Designing a minibinder against a phage resolvase

A cysteine sits partway along an exposed strand of the target, a phage resolvase, with greasy side chains on one side and an arginine and a lysine on the other. A 91-residue minibinder pairs its third strand with this edge and lays its second helix alongside. The structures and binding effects described here all come from computation, and none has been measured.

Target sequence: MKFVFELQKMPTTAQQKGVSYKNGSPVFYNRKGTQNYELQGALKKAAPKQPFPKGTPLILDVVFTYAIKQKKLWGEYKQTRPDLDNLMKNLQDYMTKFGYYADDSQIVVLCARKFYGDKNKIEIEITELDSSGS

Starting binder: MSKKELRKILIAFAKELEKEIREEFKEKVDLLIIIEENELKVYFPEKKKEETMPIIKKMYRMFEKLLKYLKKHGANAKLVIINEYPAEIKR

Computed backbone of the complex, before any changes:
């Protein structure tokens, strides 16, 4: 399955933290879901009606493209914030919530890449990890 | 399979991956592989988007073979491929 989302703004990884108490100690929790309404809405709308069967090992391949005016940078990798680790945690949380796969433990291979380009976009590909097709 | 046995297998696999990546690029590439429990994270900067797809697909095939072996022995693993270094070591 392949998805392409062109966005006005790319997602951020700035954390909004809530505080609660457990046994007299503060516990921080994350409110990241409220920071990306455009992406969240697009993911919900595009969610597949027939996800991969439970137990199927999956590859999640994601490319984040950030718009930049300097054409010489198009296709070059983006070394600056936001960090891919945090971007992928946020993205997977939404994809799990909206049912892109039956269980997030099915993702046995994760590939995340970040580049400059002419448009803000997120490209997502979900495929089966399959030795018979090699 | 014990956690200690799994770690030895993942270390051996990481060495094999590093060898394949360096051979594919035919130059010295700054490469970092981190193993956390059953997760193997491969960090390497890409030169350009179109240059990396063949080696990424090769990593998928190599990992698929490893994962089949691990599952037969009651273990599991995850491969993570990222085209940047972790934030604490970026320069």

Swaps always refer to the binder, while residues with three-letter names belong to the target unless marked as the binder's. Each variant is built on, and compared with, the best design so far, called the incumbent.

What does E64P+A77K do? The helix glutamate at 64 rests against Leu129 and the like-charged Asp130, and the loop alanine at 77 grazes Val108.

Result: Predicted binding is much weaker, and the starting design stays. No reliable bound arrangement emerges. Proline may disrupt the helix, though its effect cannot be separated from the lysine's.

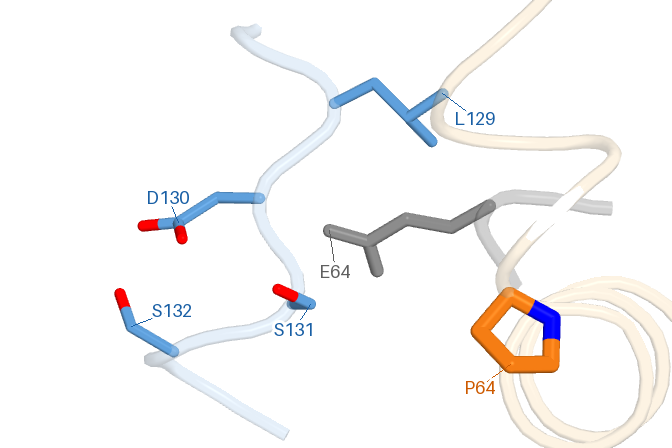
E64P overlaid on the earlier pose near Leu129 and Asp130, with the old side chain gray, the new one orange and target residues blue. Here and below, any dashes link polar atoms that lie close in one sampled model; a bond that most other predictions lack is treated as absent in the text.

How does M53S fare, shortening a helix methionine that only brushes Arg113?

Result: Predicted affinity increases, and M53S is carried forward. Serine also only brushes Arg113, so the contacts do not explain the gain.

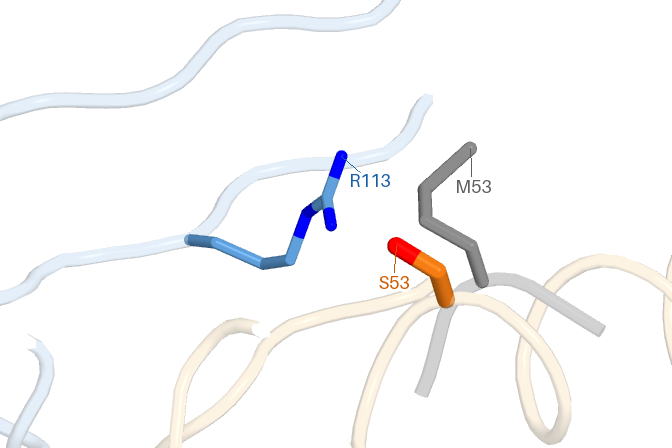
M53S beside target Arg113.

What follows from K49I+F63W+K71L+I81F? In the helix, lysine 49 meets Gly75 and Phe115 and forms a salt bridge with Glu123, phenylalanine 63 covers Val109, and lysine 71 grazes Pro57. Isoleucine 81 pairs with the target strand and lies against Cys111.

Result: Predicted affinity decreases sharply, and the swaps are dropped. The complex cannot be placed with confidence. Losing the salt bridge or crowding the interface with larger rings could be responsible.

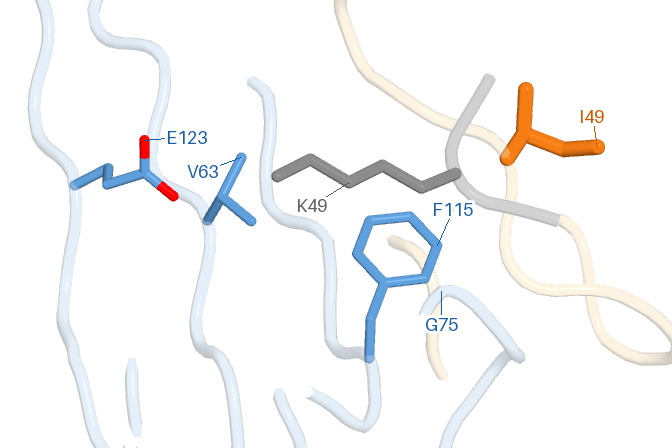
K49I overlaid on the earlier pose near Gly75, Phe115 and Glu123.

What about V80A+E84Q? Strand valine 80 touches Leu110, while loop glutamate 84 contacts Leu84 and pairs with Lys114, close to the negative Asp83.

Result: Predicted binding is weaker, so the incumbent stands. Alanine still reaches Leu110, and glutamine hydrogen-bonds to Lys114 and nearby backbone, but binder Lys78 loses Ile107. Reduced hydrophobic cover along the strand may be the cost, although neither swap is tested alone.

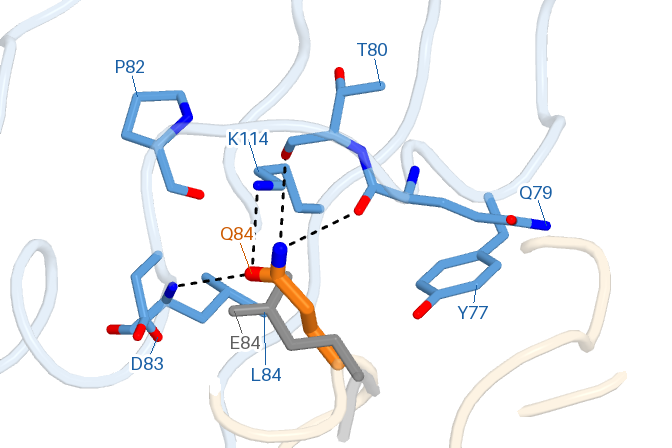
E84Q among Gln79, Thr80, Leu84 and Lys114.

How does F63L+E84M compare? It replaces the ring on Val109 and the glutamate paired with Lys114.

Result: A large decrease in predicted affinity rules it out, and no dependable pose remains. Leucine may fill the ring's space poorly, and methionine cannot form a salt bridge, but their shares are unknown.

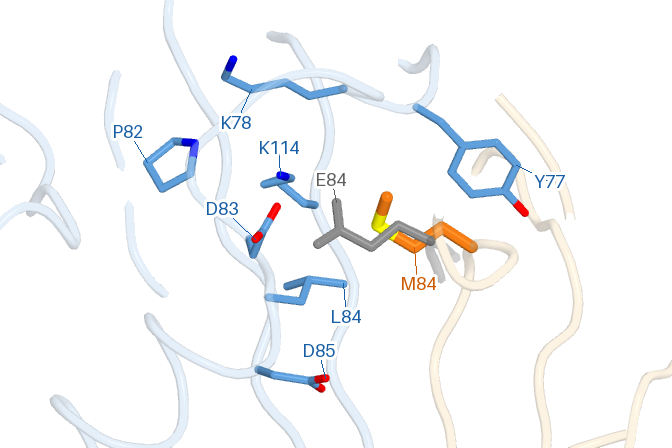
E84M near Asp83, Leu84 and Lys114.

What happens with P45K+Y60F+N76Q+A77K? Loop proline 45 touches Tyr77, and helix tyrosine 60 lies on Ile59 and Val109. Loop asparagine 76 has no lasting contact, and alanine 77 skims Val108.

Result: Predicted binding is far weaker, and nothing is kept. Phenylalanine preserves the packing, glutamine bonds to the Ser105 backbone, and the new lysines make only glancing contact. Position 45 leaves Tyr77, while binder Thr52 and Asn83 lose hydrogen bonds to Arg113 and Lys114, respectively. That end of the interface may have loosened.

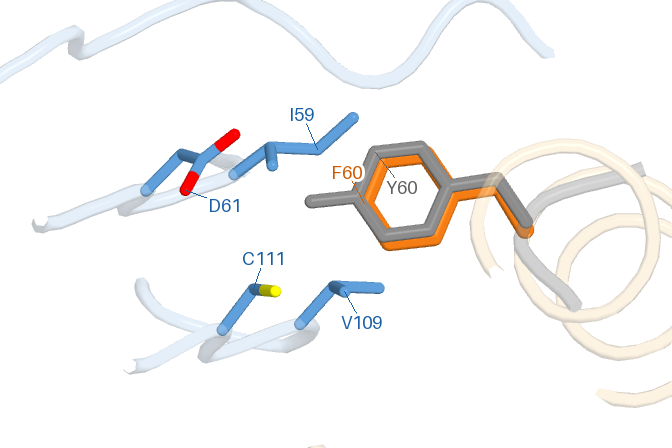
Y60F with Ile59, Asp61, Val109 and Cys111.

Where does K68L+N83Y lead? Helix lysine 68 scarcely reaches Ser131. Asparagine 83, just past the strand, leans on Arg113 and bonds to the backbones of Ala112 and Lys114.

Result: The incumbent stays, as predicted affinity decreases greatly. Leucine finds no steady partner. Tyrosine adds contact with Tyr77 and Cys111 but loses the Lys114 bond, while binder Ile56 loses its packing and binder Lys49 its salt bridge. The bulky ring plausibly pushes the helix aside.

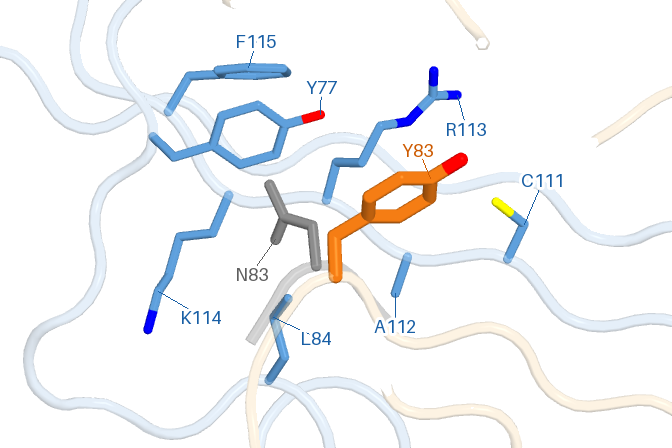
N83Y near Tyr77, Cys111, Arg113 and Lys114.

What is the effect of L67Y+I82Y? Helix leucine 67 sits on Val108, and strand isoleucine 82 on Leu84.

Result: Predicted binding is stronger, and both swaps join the incumbent. Binder Tyr67 spans Pro57, Val108 and Leu129, and binder Tyr82 reaches Leu84, Asp85 and Ala112. Binder Ser53 also gains a hydrogen bond to Arg113. Broader coverage of nonpolar surface probably helps, though neither ring can be credited alone.

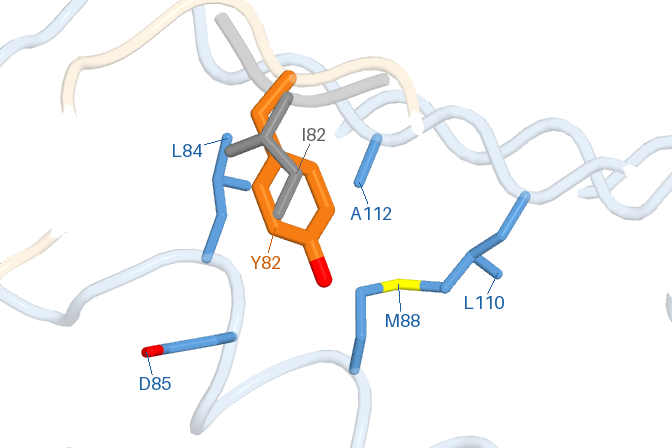
I82Y near Leu84, Asp85 and Ala112.

How does N83D do, placing a negative charge where asparagine rests on Arg113?

Result: Predicted affinity is about the same, and asparagine stays. Aspartate keeps the same contacts without forming a salt bridge, suggesting that shape matters more than charge here.

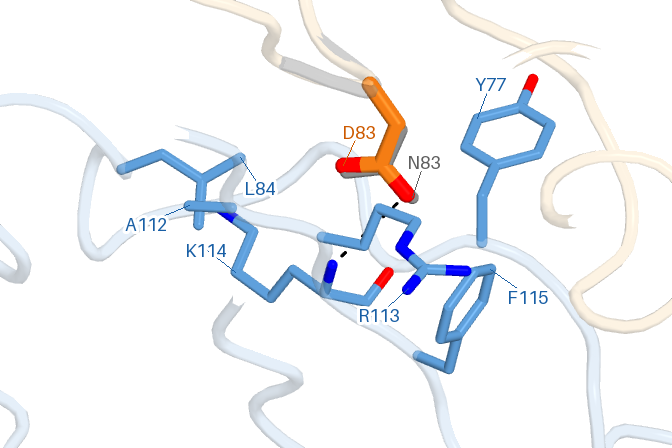
N83D beside Ala112, Arg113 and Lys114.

What comes of Y60R+E64W+K78E+E84D? Tyrosine 60 covers Ile59, Val109 and Cys111 and bonds to Asp61. Glutamate 64 meets Leu129 and Asp130, strand lysine 78 touches Val108, and glutamate 84 pairs with Lys114.

Result: Much weaker predicted binding leaves the incumbent in place. No trustworthy complex is found. Burying arginine on a greasy patch could be costly, but any of the four swaps may contribute.

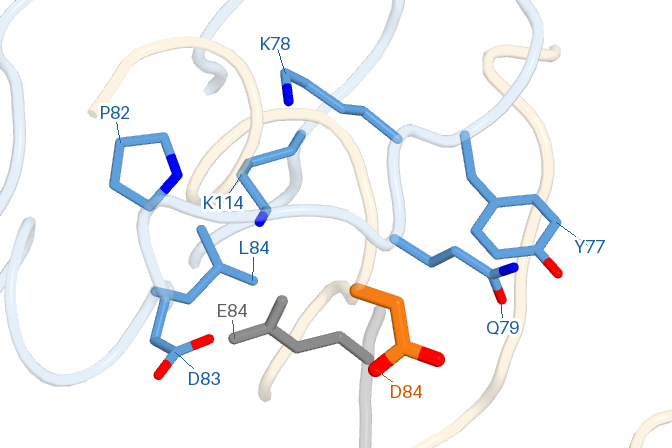
E84D overlaid on the earlier pose near Asp83, Leu84 and Lys114.

What does K90E do, reversing a loop charge that pairs with Asp83?

Result: Predicted binding is essentially unchanged, and lysine is retained. Glutamate has no lasting contact, and binder Asn83 loses its backbone bond to Ala112. The salt bridge near the chain's end probably contributes little.

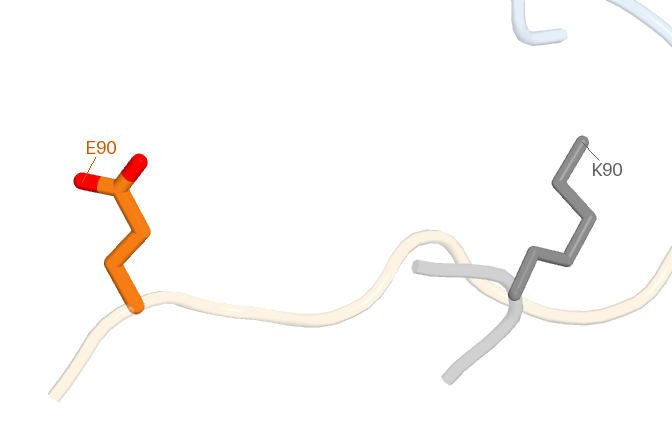
K90E, with the old binder overlaid on the new pose and no target residue close enough to draw.

How does E46V+E64K fare? Loop glutamate 46 lies against Tyr77, and glutamate 64 sits by Leu129 and Asp130.

Result: Predicted affinity holds level, so neither swap is adopted. Valine only skims Tyr77, while lysine removes the like-charge pairing and bonds to the backbones of Asp130 and Ser132. The effects may be small or may cancel.

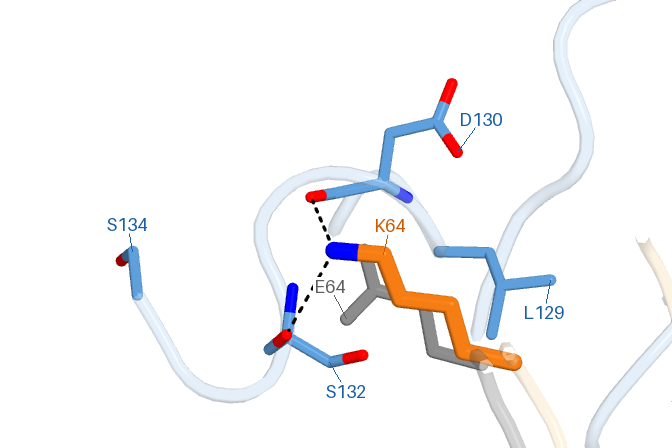
E64K with Leu129, Asp130 and Ser132.

What about L79A+E84V? Leucine 79 pairs with the target strand and touches Val109, and glutamate 84 contacts Asp83, Leu84 and Lys114.

Result: There is little change in predicted binding, and the incumbent remains. Alanine keeps the backbone bonds but loses Val109. Valine settles against Tyr77, Lys78, Gln79 and Lys114, and binder Glu46 pairs with Arg113 as binder Thr52 and Ser53 let go of it. New contacts may offset the losses, and the Lys114 salt bridge appears replaceable.

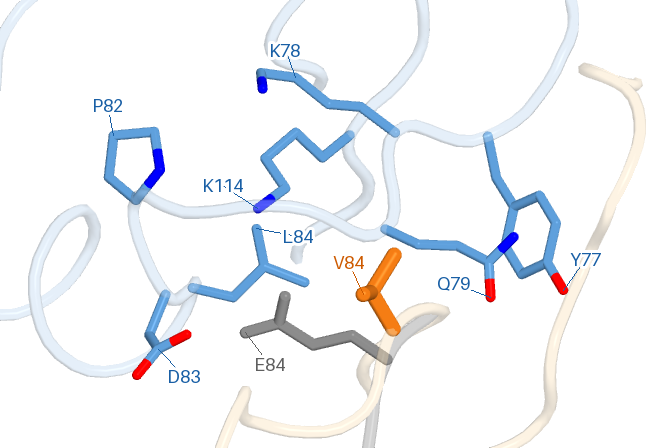
E84V among Tyr77, Lys78, Gln79 and Lys114.

What follows from K47M+Y60T+E64K+Y82E? Loop lysine 47 brushes Tyr77 and Phe115, and tyrosine 60 contacts Ile59, Asp61, Val109 and Cys111. Glutamate 64 neighbours Asp130, and tyrosine 82 covers Leu84, Asp85 and Ala112.

Result: Predicted affinity increases, and all four swaps are carried forward. Methionine and threonine touch the target only lightly, and glutamate 82 keeps just Leu84. Lysine 64 bonds to the Leu129 and Asp130 backbones, while binder Thr52, Lys78 and Ala87 gain packing. Charge relief and a subtle resettling may combine, but E64K brought no gain alongside E46V, so the cause is unresolved.

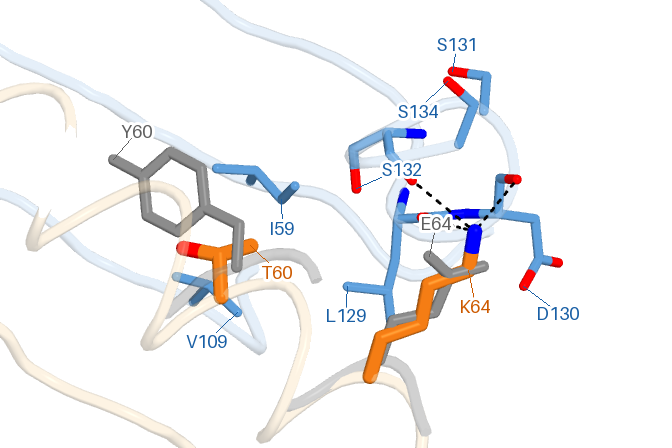
E64K and Y60T near Ile59, Val109, Leu129 and Asp130.

How does L79I compare, moving the branch point of the strand side chain on Val109?

Result: Predicted binding is about as strong, and leucine stays. Isoleucine keeps that contact and the backbone bonds to Val108 and Leu110. As with alanine, backbone pairing seems to matter most.

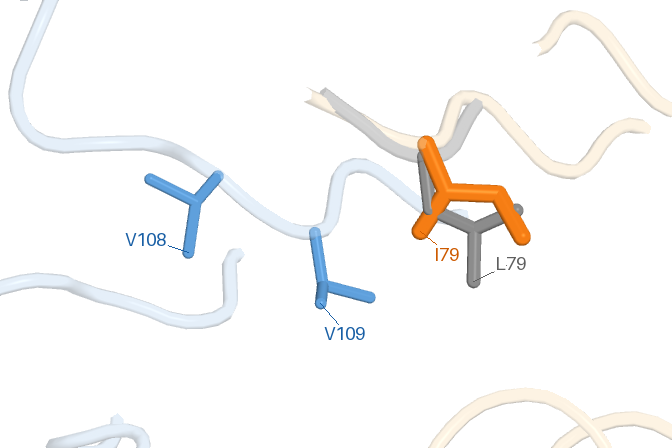
L79I beside Val108 and Val109.

What does E82S do to the strand position resting on Leu84?

Result: Predicted affinity hardly moves, and glutamate is kept. Serine merely grazes Leu84 and Ala112, suggesting that this position does not need bulk.

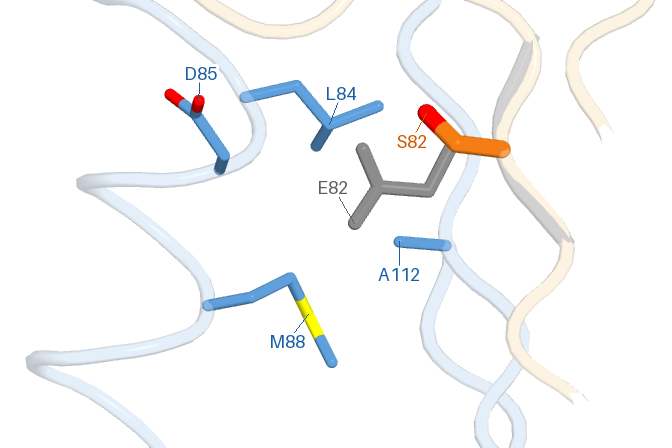
E82S near Leu84, Asp85 and Ala112.

The best design overall carries K47M+M53S+Y60T+E64K+L67Y+I82E. Its predicted binding is much stronger than the starting design's, and its interface is modelled with confidence.

Final binder: MSKKELRKILIAFAKELEKEIREEFKEKVDLLIIIEENELKVYFPEMKKEETSPIIKKMTRMFKKLYKYLKKHGANAKLVIENEYPAEIKR

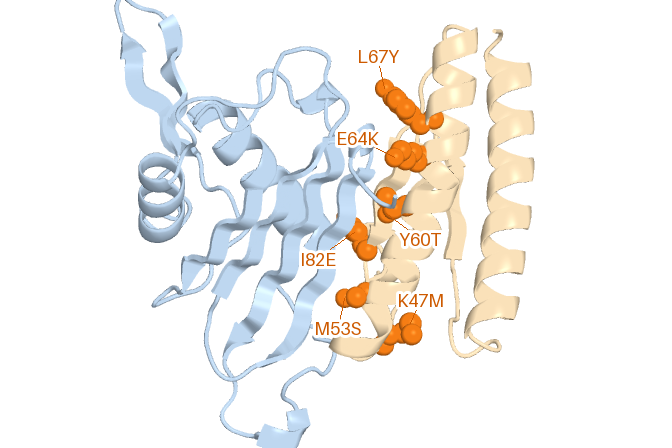
The final complex, with the target pale blue, the binder pale orange and side chains that differ from the start as orange spheres.

The predictions favor a binder whose backbone at 79, 81 and 83 pairs with target Val108, Leu110 and Ala112. Hydrophobic side chains cover that strand: binder Ile56 and Ile81 on Cys111, binder Phe63 on Val109, and binder Tyr67 across Pro57, Val108 and Leu129. Around this core they favor serine at 53 by Arg113 and a compact asparagine or aspartate at 83. The best design also places lysines at 49 and 64, near Glu123 and Asp130, though neither is tested alone.

Side chains at 79, 82 and 90 appear adaptable, while changes at 60 and 84 seem to depend on the residue and its accompanying swaps. The predictions disfavor variants with proline in the helix, a bulky ring at 81 or 83, or a replacement for binder Phe63, with the caution that each of these appears only in combination.